# A minibinder against 8-oxo-dGTP diphosphatase

A methionine on a loop is the most distinctive residue of this site on 8-oxo-dGTP diphosphatase from Alphaproteobacteria, a hydrophobic side chain in a stretch rich in arginine and threonine. The starting design, an 81-residue minibinder, met it with two helices and laid a long loop against the neighboring strands.

Target sequence: MASKKQIVASALIPDSLGRIFVQKRTMTRRLFPGCWDLVGGHVDEGEDVLAALNREIEEETGWKLRTIIEELTVKPWSINGTEYEERQFIVTVDGELERPSLETAKVSEVLWVDRTNIERLKENREPGDQFIYDSVLEALDRLEKVAPR

Starting binder sequence: RRRARRGGSAADDDADDKYPDVDLDDPAVLRHWARNILRIQAANAGRPASPEFREAMRELLELLRDRFGNDPEALRAFLAQ

Computed backbone of the complex, before any changes:
Amino acid sequence: MASKKQIVASALIPDSLGRIFVQKRTMTRRLFPGCWDLVGGHVDEGEDVLAALNREIEEETGWKLRTIIEELTVKPWSINGTEYEERQFIVTVDGELERPSLETAKVSEVLWVDRTNIERLKENREPGDQFIYDSVLEALDRLEKVAPR
Amino acid sequence: RRRARRGGSAADDDADDKYPDVDLDDPAVLRHWARNILRIQAANAGRPASPEFREAMRELLELLRDRFGNDPEALRAFLAQ
Repeated sequence: MASKKQIVASALIPDSLGRIFVQKRTMTRRLFPGCWDLVGGHVDEGEDVLAALNREIEEETGWKLRTIIEELTVKPWSINGTEYEERQFIVTVDGELERPSLETAKVSEVLWVDRTNIERLKENREPGDQFIYDSVLEALDRLEKVAPR
Repeated sequence: RRRARRGGSAADDDADDKYPDVDLDDPAVLRHWARNILRIQAANAGRPASPEFREAMRELLELLRDRFGNDPEALRAFLAQ
């Protein structure tokens, strides 16, 4: 019998050059230690997904959710018998993008990703695990379509 | 920095905010974390370890010693799964 499905909300946050913000999980994180990850977090039962997303954006970066540009495809995944559904949103935020207020106990490094460095999103993940790579690639593809020039 | 908490109770400061039900007391979670740390160590053999990697390894070894310190065969079987 499958475990109860958990909901995660994640933000694809572009800068003025269309690069996507990612954070590297510290080695002490229990899942995906040392891996690149999106800003986001767990959506509690009964909690509004966008309210959870804004809370996590502020907590992890000090920025505030401003607008939703687009929701990406909903992405199921599982680990250790627990099933997750990840809701991913390309968003704009208010705040100084060059000066996030990082949770240094949880995040060791940040990166702005474009097509020239997207392969880095596979670092430290199990072979064949492209979840973050695929998520950011989808966002880059969507952003190129809304900026035709 | 303040984190909004539903229900008002203090969260475990070491809990993963994205995966709040994940706890190292669960053997499957500990095994997963141990395997990842060891895999990353093997993949980076010959390179200087970062301070945060050294801390993670220290924590892992302490947890394994606390849980399996009097039963080396159980530890070996645990890691082999």

All structures and effects on binding described here were computed, and none was tested experimentally.

## The first helix and the loop before it

Arginine in place of the binder's Asn36 improved predicted binding. The asparagine, on the first helix, had rested against target Pro33. Arginine kept that contact and reached further, forming a hydrogen bond to the backbone of target Asn124 and a salt bridge with target Glu126. Binder Arg39 gave up its contacts with those same two residues, so this was partly an exchange. The extra reach may have helped relative to asparagine, though it did not establish a need for positive charge. This variant became the running best.

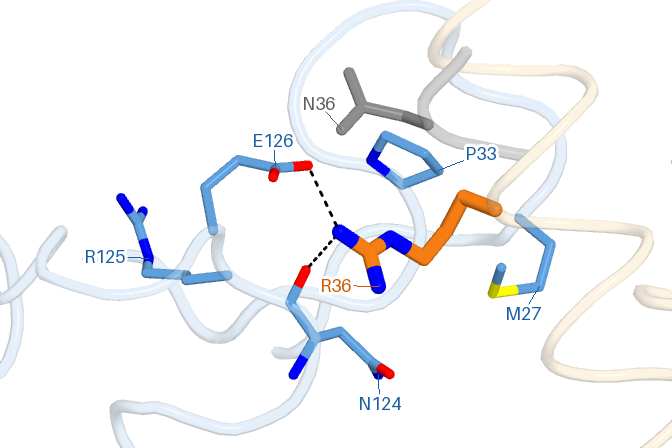
Arginine (orange) in place of binder Asn36 (gray), with target residues including Pro33, Asn124 and Glu126 in blue. Here and below, any dashes link polar atoms that lie close in one sampled model; the text goes by what most predictions agree on, which may be fewer bonds.

With asparagine in place of binder Tyr19 and threonine in place of Ile37, modeled binding was severely impaired. The tyrosine had sat against a hydrophobic patch formed by target Leu31, Phe32, Trp77, Ile79 and Tyr84, whereas the isoleucine only grazed target Met27. The variant could not be placed reliably on the target and was dropped. A small amide is a poor substitute for an aromatic ring on such a patch, which made position 19 the likelier cause, but the two mutations were not separated.

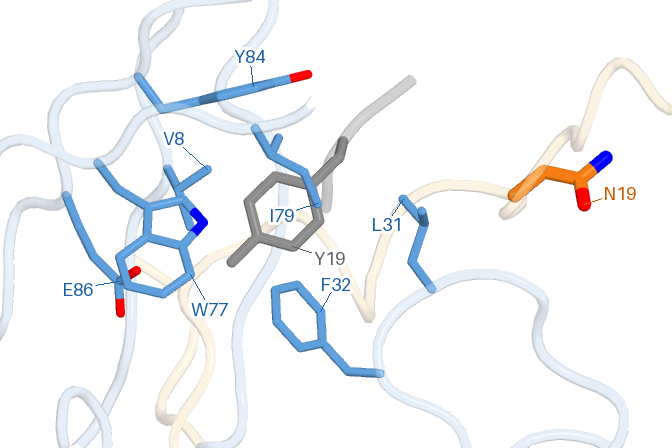
Asparagine in place of binder Tyr19, laid onto the earlier design's pose, with target Leu31, Phe32, Trp77, Ile79 and Tyr84.

A binder carrying proline in place of Asp12, aspartate in place of Ala15 and valine in place of Leu75 showed enhanced predicted binding. None of the old residues had a steady contact with the target, and of the new ones only Pro12 brushed it, at Arg30. Elsewhere, binder Asp26 gained a hydrogen bond to target Asn80, binder Ile37 settled against target Met27, and binder Glu59 paired with target Arg30, which lost a backbone hydrogen bond with binder Leu24. The effect was probably indirect and could not be assigned to one mutation. All three were carried forward.

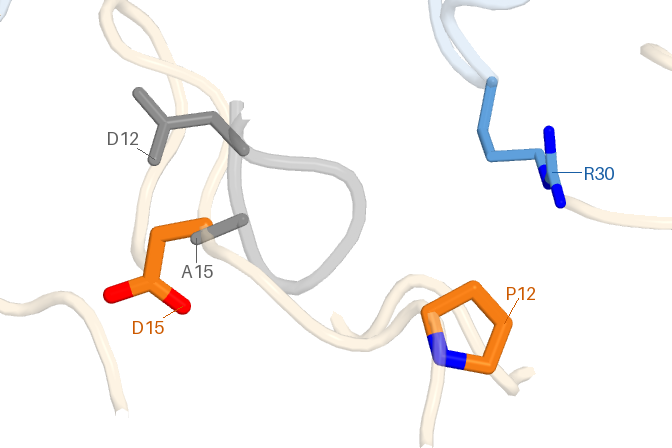
Proline in place of binder Asp12 and aspartate in place of Ala15, with the old binder laid onto the new pose and target Arg30 drawn.

Swapping in glycine in place of binder Asp17 and phenylalanine in place of Trp33 left a much weaker binder in the prediction. Asp17 had made a backbone hydrogen bond with target His42 and a salt bridge with target Lys106. Trp33 had lain against target Arg30 and Pro33 while hydrogen bonding to the backbone of target Met27 and Arg29. No dependable arrangement of the complex emerged. Glycine may have loosened the loop, and phenylalanine lacks the indole NH, so either could have contributed. Neither was kept.

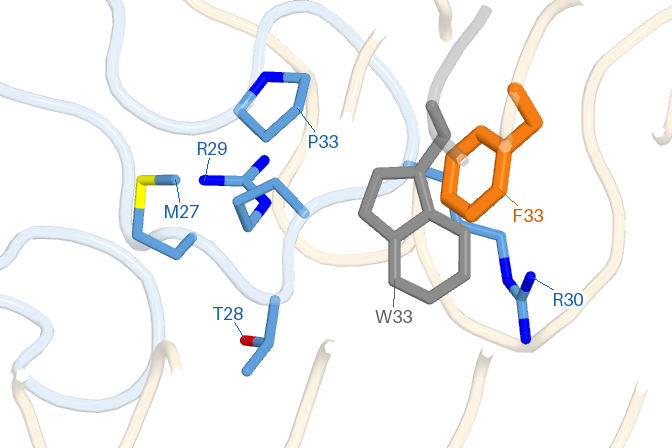
Phenylalanine in place of binder Trp33, with target Met27, Arg29, Arg30 and Pro33.

## Around the target's Met27 and His42

For the variant with serine in place of binder Arg2, arginine in place of Glu52 and methionine in place of Glu55, the computed strength of binding shrank sharply. Arg2 had touched target His42 and paired with target Asp44. On the binder's second helix, Glu52 had contacted target Thr26 and Met27, hydrogen bonding to the latter's backbone, and Glu55 had leaned on target Thr28. The variant had no trustworthy pose and was discarded. Removing two acids and adding an arginine beside an arginine-rich target loop was one plausible source of trouble.

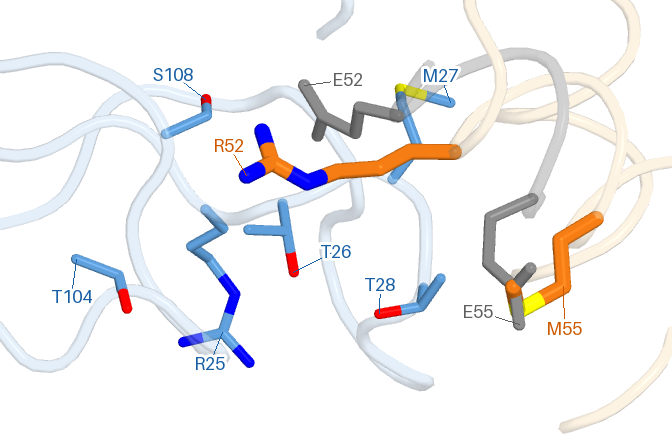
Arginine in place of binder Glu52 and methionine in place of Glu55, with target Arg25, Thr26, Met27 and Thr28.

According to the structural model, proline in place of binder Asp17 decreased binding. Proline preserved the backbone hydrogen bond with target His42 and removed a negative charge close to target Glu60 and Glu103, but it also gave up the salt bridge with target Lys106. Binder Tyr19, Ile37 and Glu55 lost their respective contacts with target Ile79, Met27 and Thr28. These losses apparently outweighed any relief from repulsion, and the aspartate stayed.

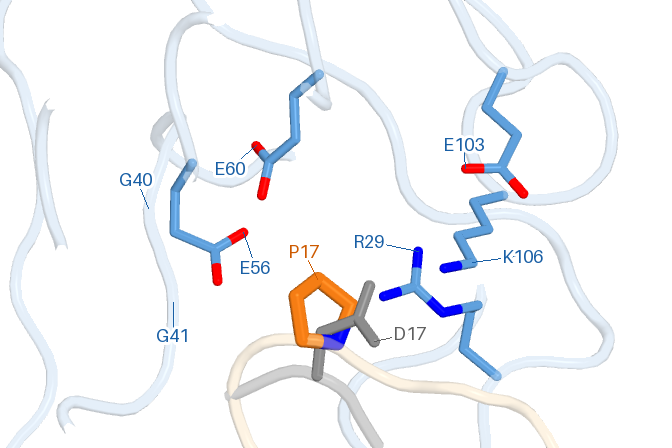
Proline in place of binder Asp17, with target Arg29, Glu60, Glu103 and Lys106.

Predicted binding improved with aspartate in place of binder Glu52. The shorter acid retained the contacts with target Thr26 and Met27, including the hydrogen bond to the methionine's backbone, and added one with target Ser108. Binder Val22 also reached target Asn80, and binder Ile40 reached target Asn124. The same charge on a side chain one carbon shorter seemed to fit this corner more closely, and the variant became the running best.

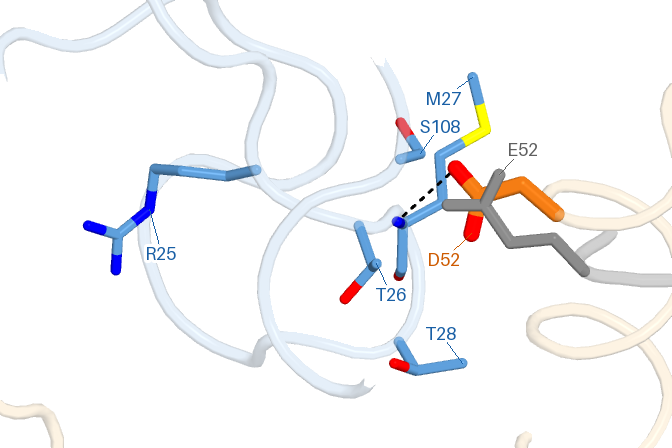
Aspartate in place of binder Glu52, with target Thr26, Met27 and Ser108.

With leucine in place of binder Ile40, isoleucine in place of Ala56 and glycine in place of Glu59, modeled binding was badly impaired. Leu40 still touched target Asn124 but lost target Met27. The bulkier Ile56 kept Met27 and exchanged target Thr28 for Pro33 and Asn124. Gly59 lost both the contact with target Thr28 and the salt bridge with target Arg30, and the binder as a whole shifted. Crowding around the methionine, the missing charge pair or a helix weakened by glycine could each have mattered. The set was rejected.

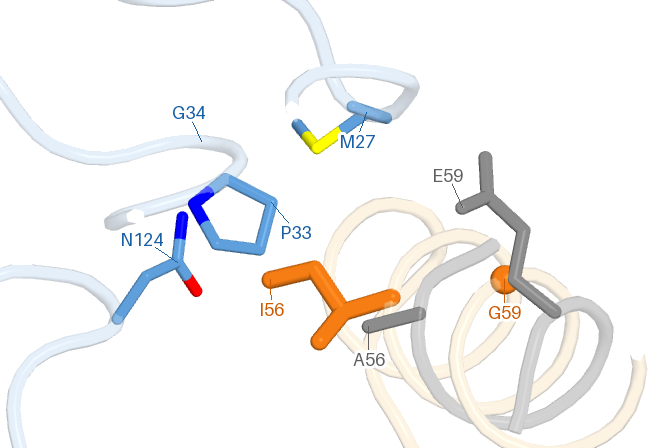
Isoleucine in place of binder Ala56 and glycine in place of Glu59, with the old binder laid onto the new pose and target Met27, Pro33, Gly34 and Asn124 drawn.

A binder with valine in place of Ile37 and glutamate in place of Arg58 showed greatly diminished predicted binding. Valine still touched target Met27, as isoleucine had, and neither residue at position 58 had a steady partner on the target. Even so, the pose moved, separating binder Asp16, Tyr19 and Asp21 from target Leu31, Ile79 and Gln6, respectively. The contacts at the mutated positions did not explain so large a loss. The running best stood.

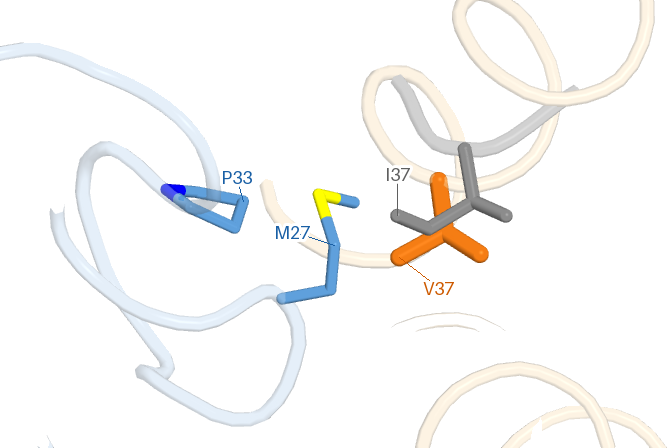
Valine in place of binder Ile37, with target Met27 and Pro33.

## The binder's long loop

Introducing proline in place of binder Asp17 together with glutamate in place of Arg58 left a binder predicted to be about as good as the running best. In that design, Asp17 paired with target Arg29 while lying near target Glu56, Glu60 and Glu103. Proline kept only the backbone bond with target His42, and position 58 again made no steady contact. In a shifted pose, binder Tyr19 gained target Arg25 and Asp37 but lost target Tyr84. Gains and losses may have roughly canceled, and the pair was not adopted.

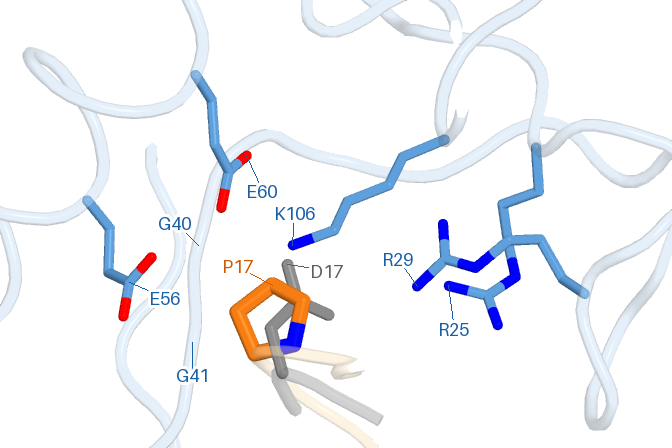
Proline in place of binder Asp17, with target Arg25, Arg29, Glu56 and Glu60.

For the variant with leucine in place of binder Val22, the expected strength of binding fell. Valine had touched both Leu31 and Asn80 of the target, whereas leucine touched only Leu31. The binder moved, and despite some new contacts, its Tyr19 lost target Tyr84 and its Pro20 lost target His42. The longer side chain may have nudged the loop out of its seat, and valine was retained.

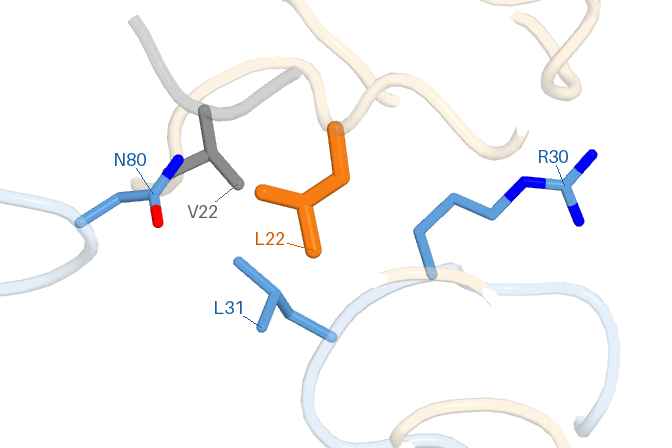
Leucine in place of binder Val22, with the old binder laid onto the new pose and target Arg30, Leu31 and Asn80 drawn.

Proline in place of binder Asp17, tried alone on the design that now carried Asp52, decreased binding in the model. The backbone bond with target His42 survived, but the salt bridge with target Arg29 went, as did the contacts of binder Asp16, Tyr19 and Asp21 with target Leu31, Ile79 and Gln6. Aspartate was kept. Since the same proline had been roughly neutral alongside binder Glu58, that glutamate may have offset it indirectly. This also cast suspicion on the valine in the earlier pairing of Val37 with Glu58.

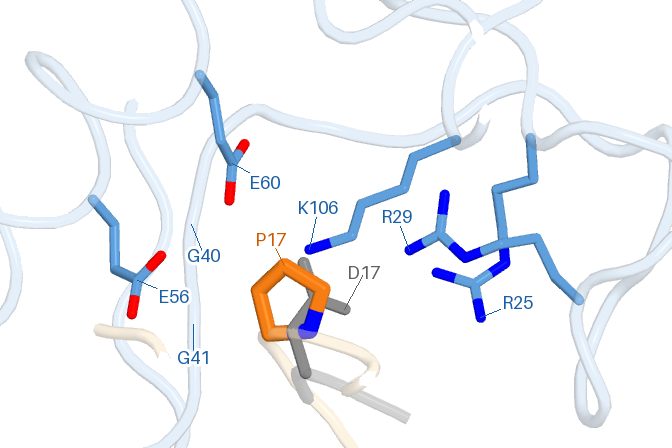
Proline in place of binder Asp17, with target Arg29, Gly40, Gly41 and Lys106.

## The helices beside the target's Pro33

Predicted binding dropped steeply with phenylalanine in place of binder Trp33 and alanine in place of Leu63. Phenylalanine lay against target Thr28, Arg29, Arg30 and Pro33, but could not reproduce the tryptophan's hydrogen bonds to the target backbone. Alanine lost the leucine's glancing contact with target Arg30. The pose shifted, and binder Lys18 lost its bond to the backbone of target Leu38. Both variants containing Phe33 had fared poorly, suggesting a role for the indole NH, although neither isolated it. Both mutations were set aside.

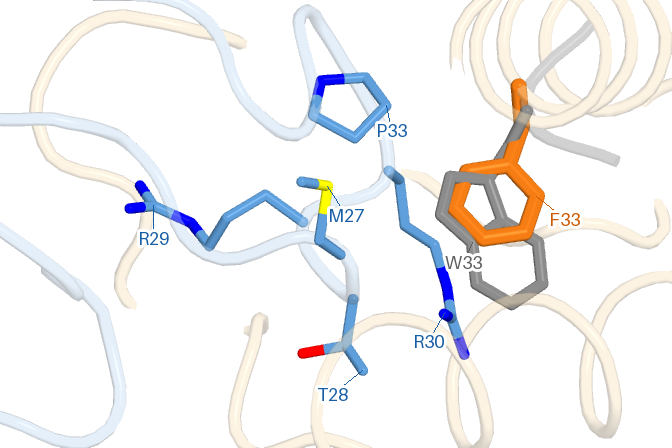
Phenylalanine in place of binder Trp33, with target Met27, Thr28, Arg29, Arg30 and Pro33.

With valine in place of binder Arg36 and alanine in place of Glu55, modeled binding was improved. Valine kept the contact with target Pro33 but gave up target Arg125 and the salt bridge with Glu126, while binder Arg39 regained its hydrogen bond to the backbone of target Asn124. Alanine only skimmed target Thr28, where glutamate had rested. Arginine at position 36 thus appeared dispensable, perhaps because Arg39 could serve the same target loop. Neither mutation could be credited alone, and both entered the running best.

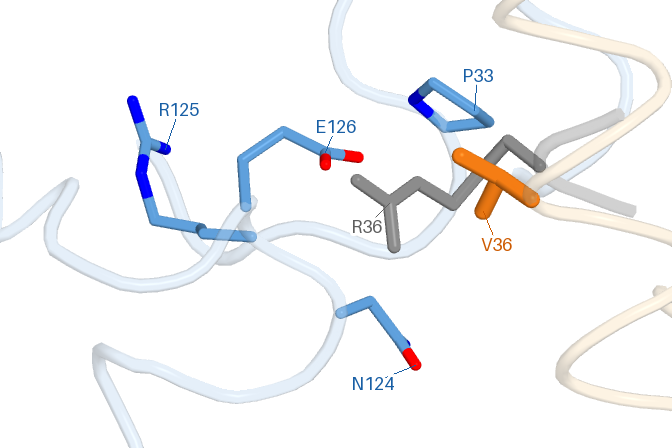
Valine in place of binder Arg36, with target Pro33, Asn124, Arg125 and Glu126.

## Against the target's strands

A binder with isoleucine in place of Asp21 showed strongly diminished predicted binding. The aspartate had touched and hydrogen bonded to target Gln6, whereas isoleucine found no steady partner. Nearby contacts rearranged, with binder Asp16 losing target Leu31 and binder Tyr19 losing target Ile79. The polar contact, which a hydrocarbon side chain cannot make, probably helped hold the loop in register. Asp21 stayed.

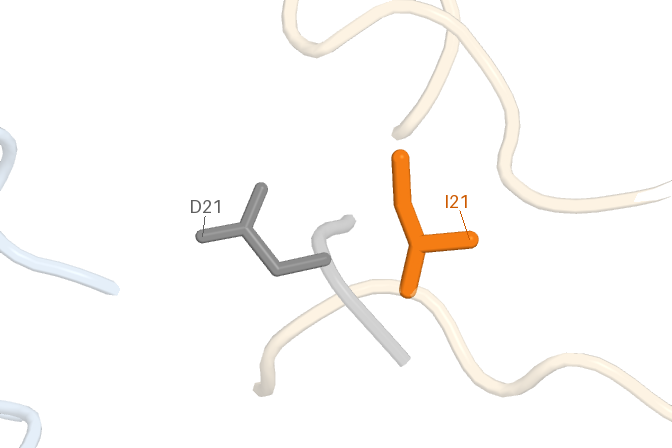
Isoleucine in place of binder Asp21, with the old binder laid onto the new pose and no target residue close enough to be drawn.

Putting leucine in place of binder Tyr19 left a far weaker binder in the prediction. The tyrosine had spanned target Val8, Leu31, Phe32, Trp77, Ile79 and Tyr84, and without it the binder could not be positioned with confidence. Because this was a single mutation, it suggested that hydrophobicity alone was insufficient and that the patch favored the broad ring, perhaps also its hydroxyl. The tyrosine was retained.

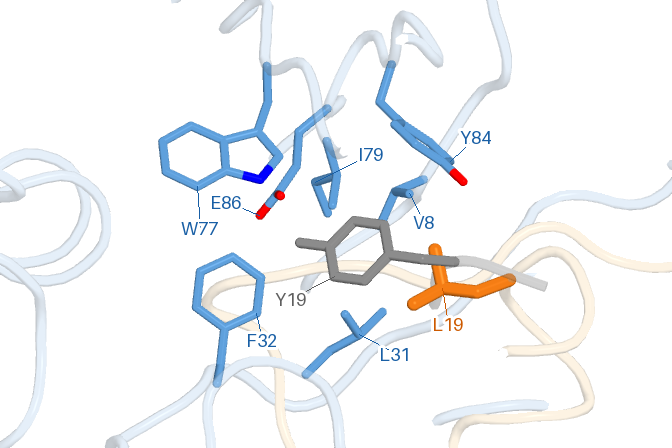
Leucine in place of binder Tyr19, laid onto the earlier design's pose, with target Val8, Leu31, Phe32, Trp77, Ile79 and Tyr84.

## The interface as a whole

The best design overall carried proline in place of Asp12, aspartate in place of Ala15, valine in place of Asn36, aspartate in place of Glu52, alanine in place of Glu55 and valine in place of Leu75. It was predicted to bind far better than the starting design, and its interface was modeled with confidence.

Final binder sequence: RRRARRGGSAAPDDDDDKYPDVDLDDPAVLRHWARVILRIQAANAGRPASPDFRAAMRELLELLRDRFGNDPEAVRAFLAQ

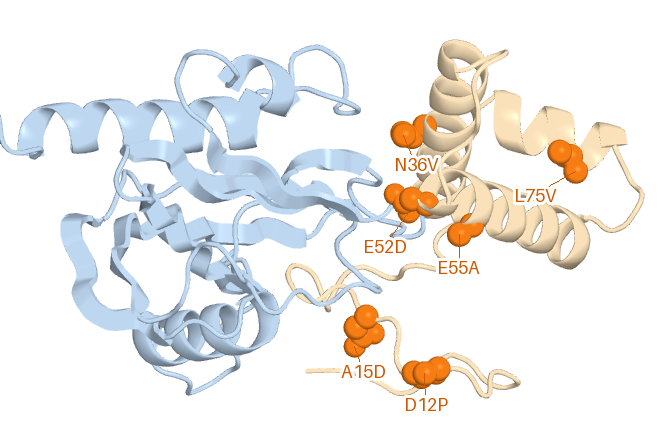
The whole final complex, with the target in pale blue, the binder in pale orange and the side chains that differ from the start as orange spheres.

In the binder's loop, the predictions favored tyrosine at 19 on the hydrophobic patch, aspartate at 21 facing target Gln6, a compact valine at 22, and aspartate at 17 despite the acids nearby. Binder Asp16 paired with target Arg25 and Arg29, and binder Lys18 with target Asp37, though neither was varied.

On the helices, the favored design surrounded target Met27 with binder Ile37, Ile40, Phe53 and a small Ala56, together with a short acid at 52. Binder Trp33 bonded to the methionine's backbone and Val36 covered target Pro33, while binder Arg39 and Glu59 met opposite charges at target Glu126 and Arg30. Apart from positions 36 and 52, the evidence on the helices came from contacts or combined mutations and was less certain.

The predictions argued most directly against a smaller, nonaromatic residue at binder position 19, a hydrophobic one at 21, a longer one at 22 and proline alone at 17. More tentatively, they disfavored removing the indole at 33, reshaping the side chains around target Met27, or reversing the binder's negative charge beside that arginine-rich loop.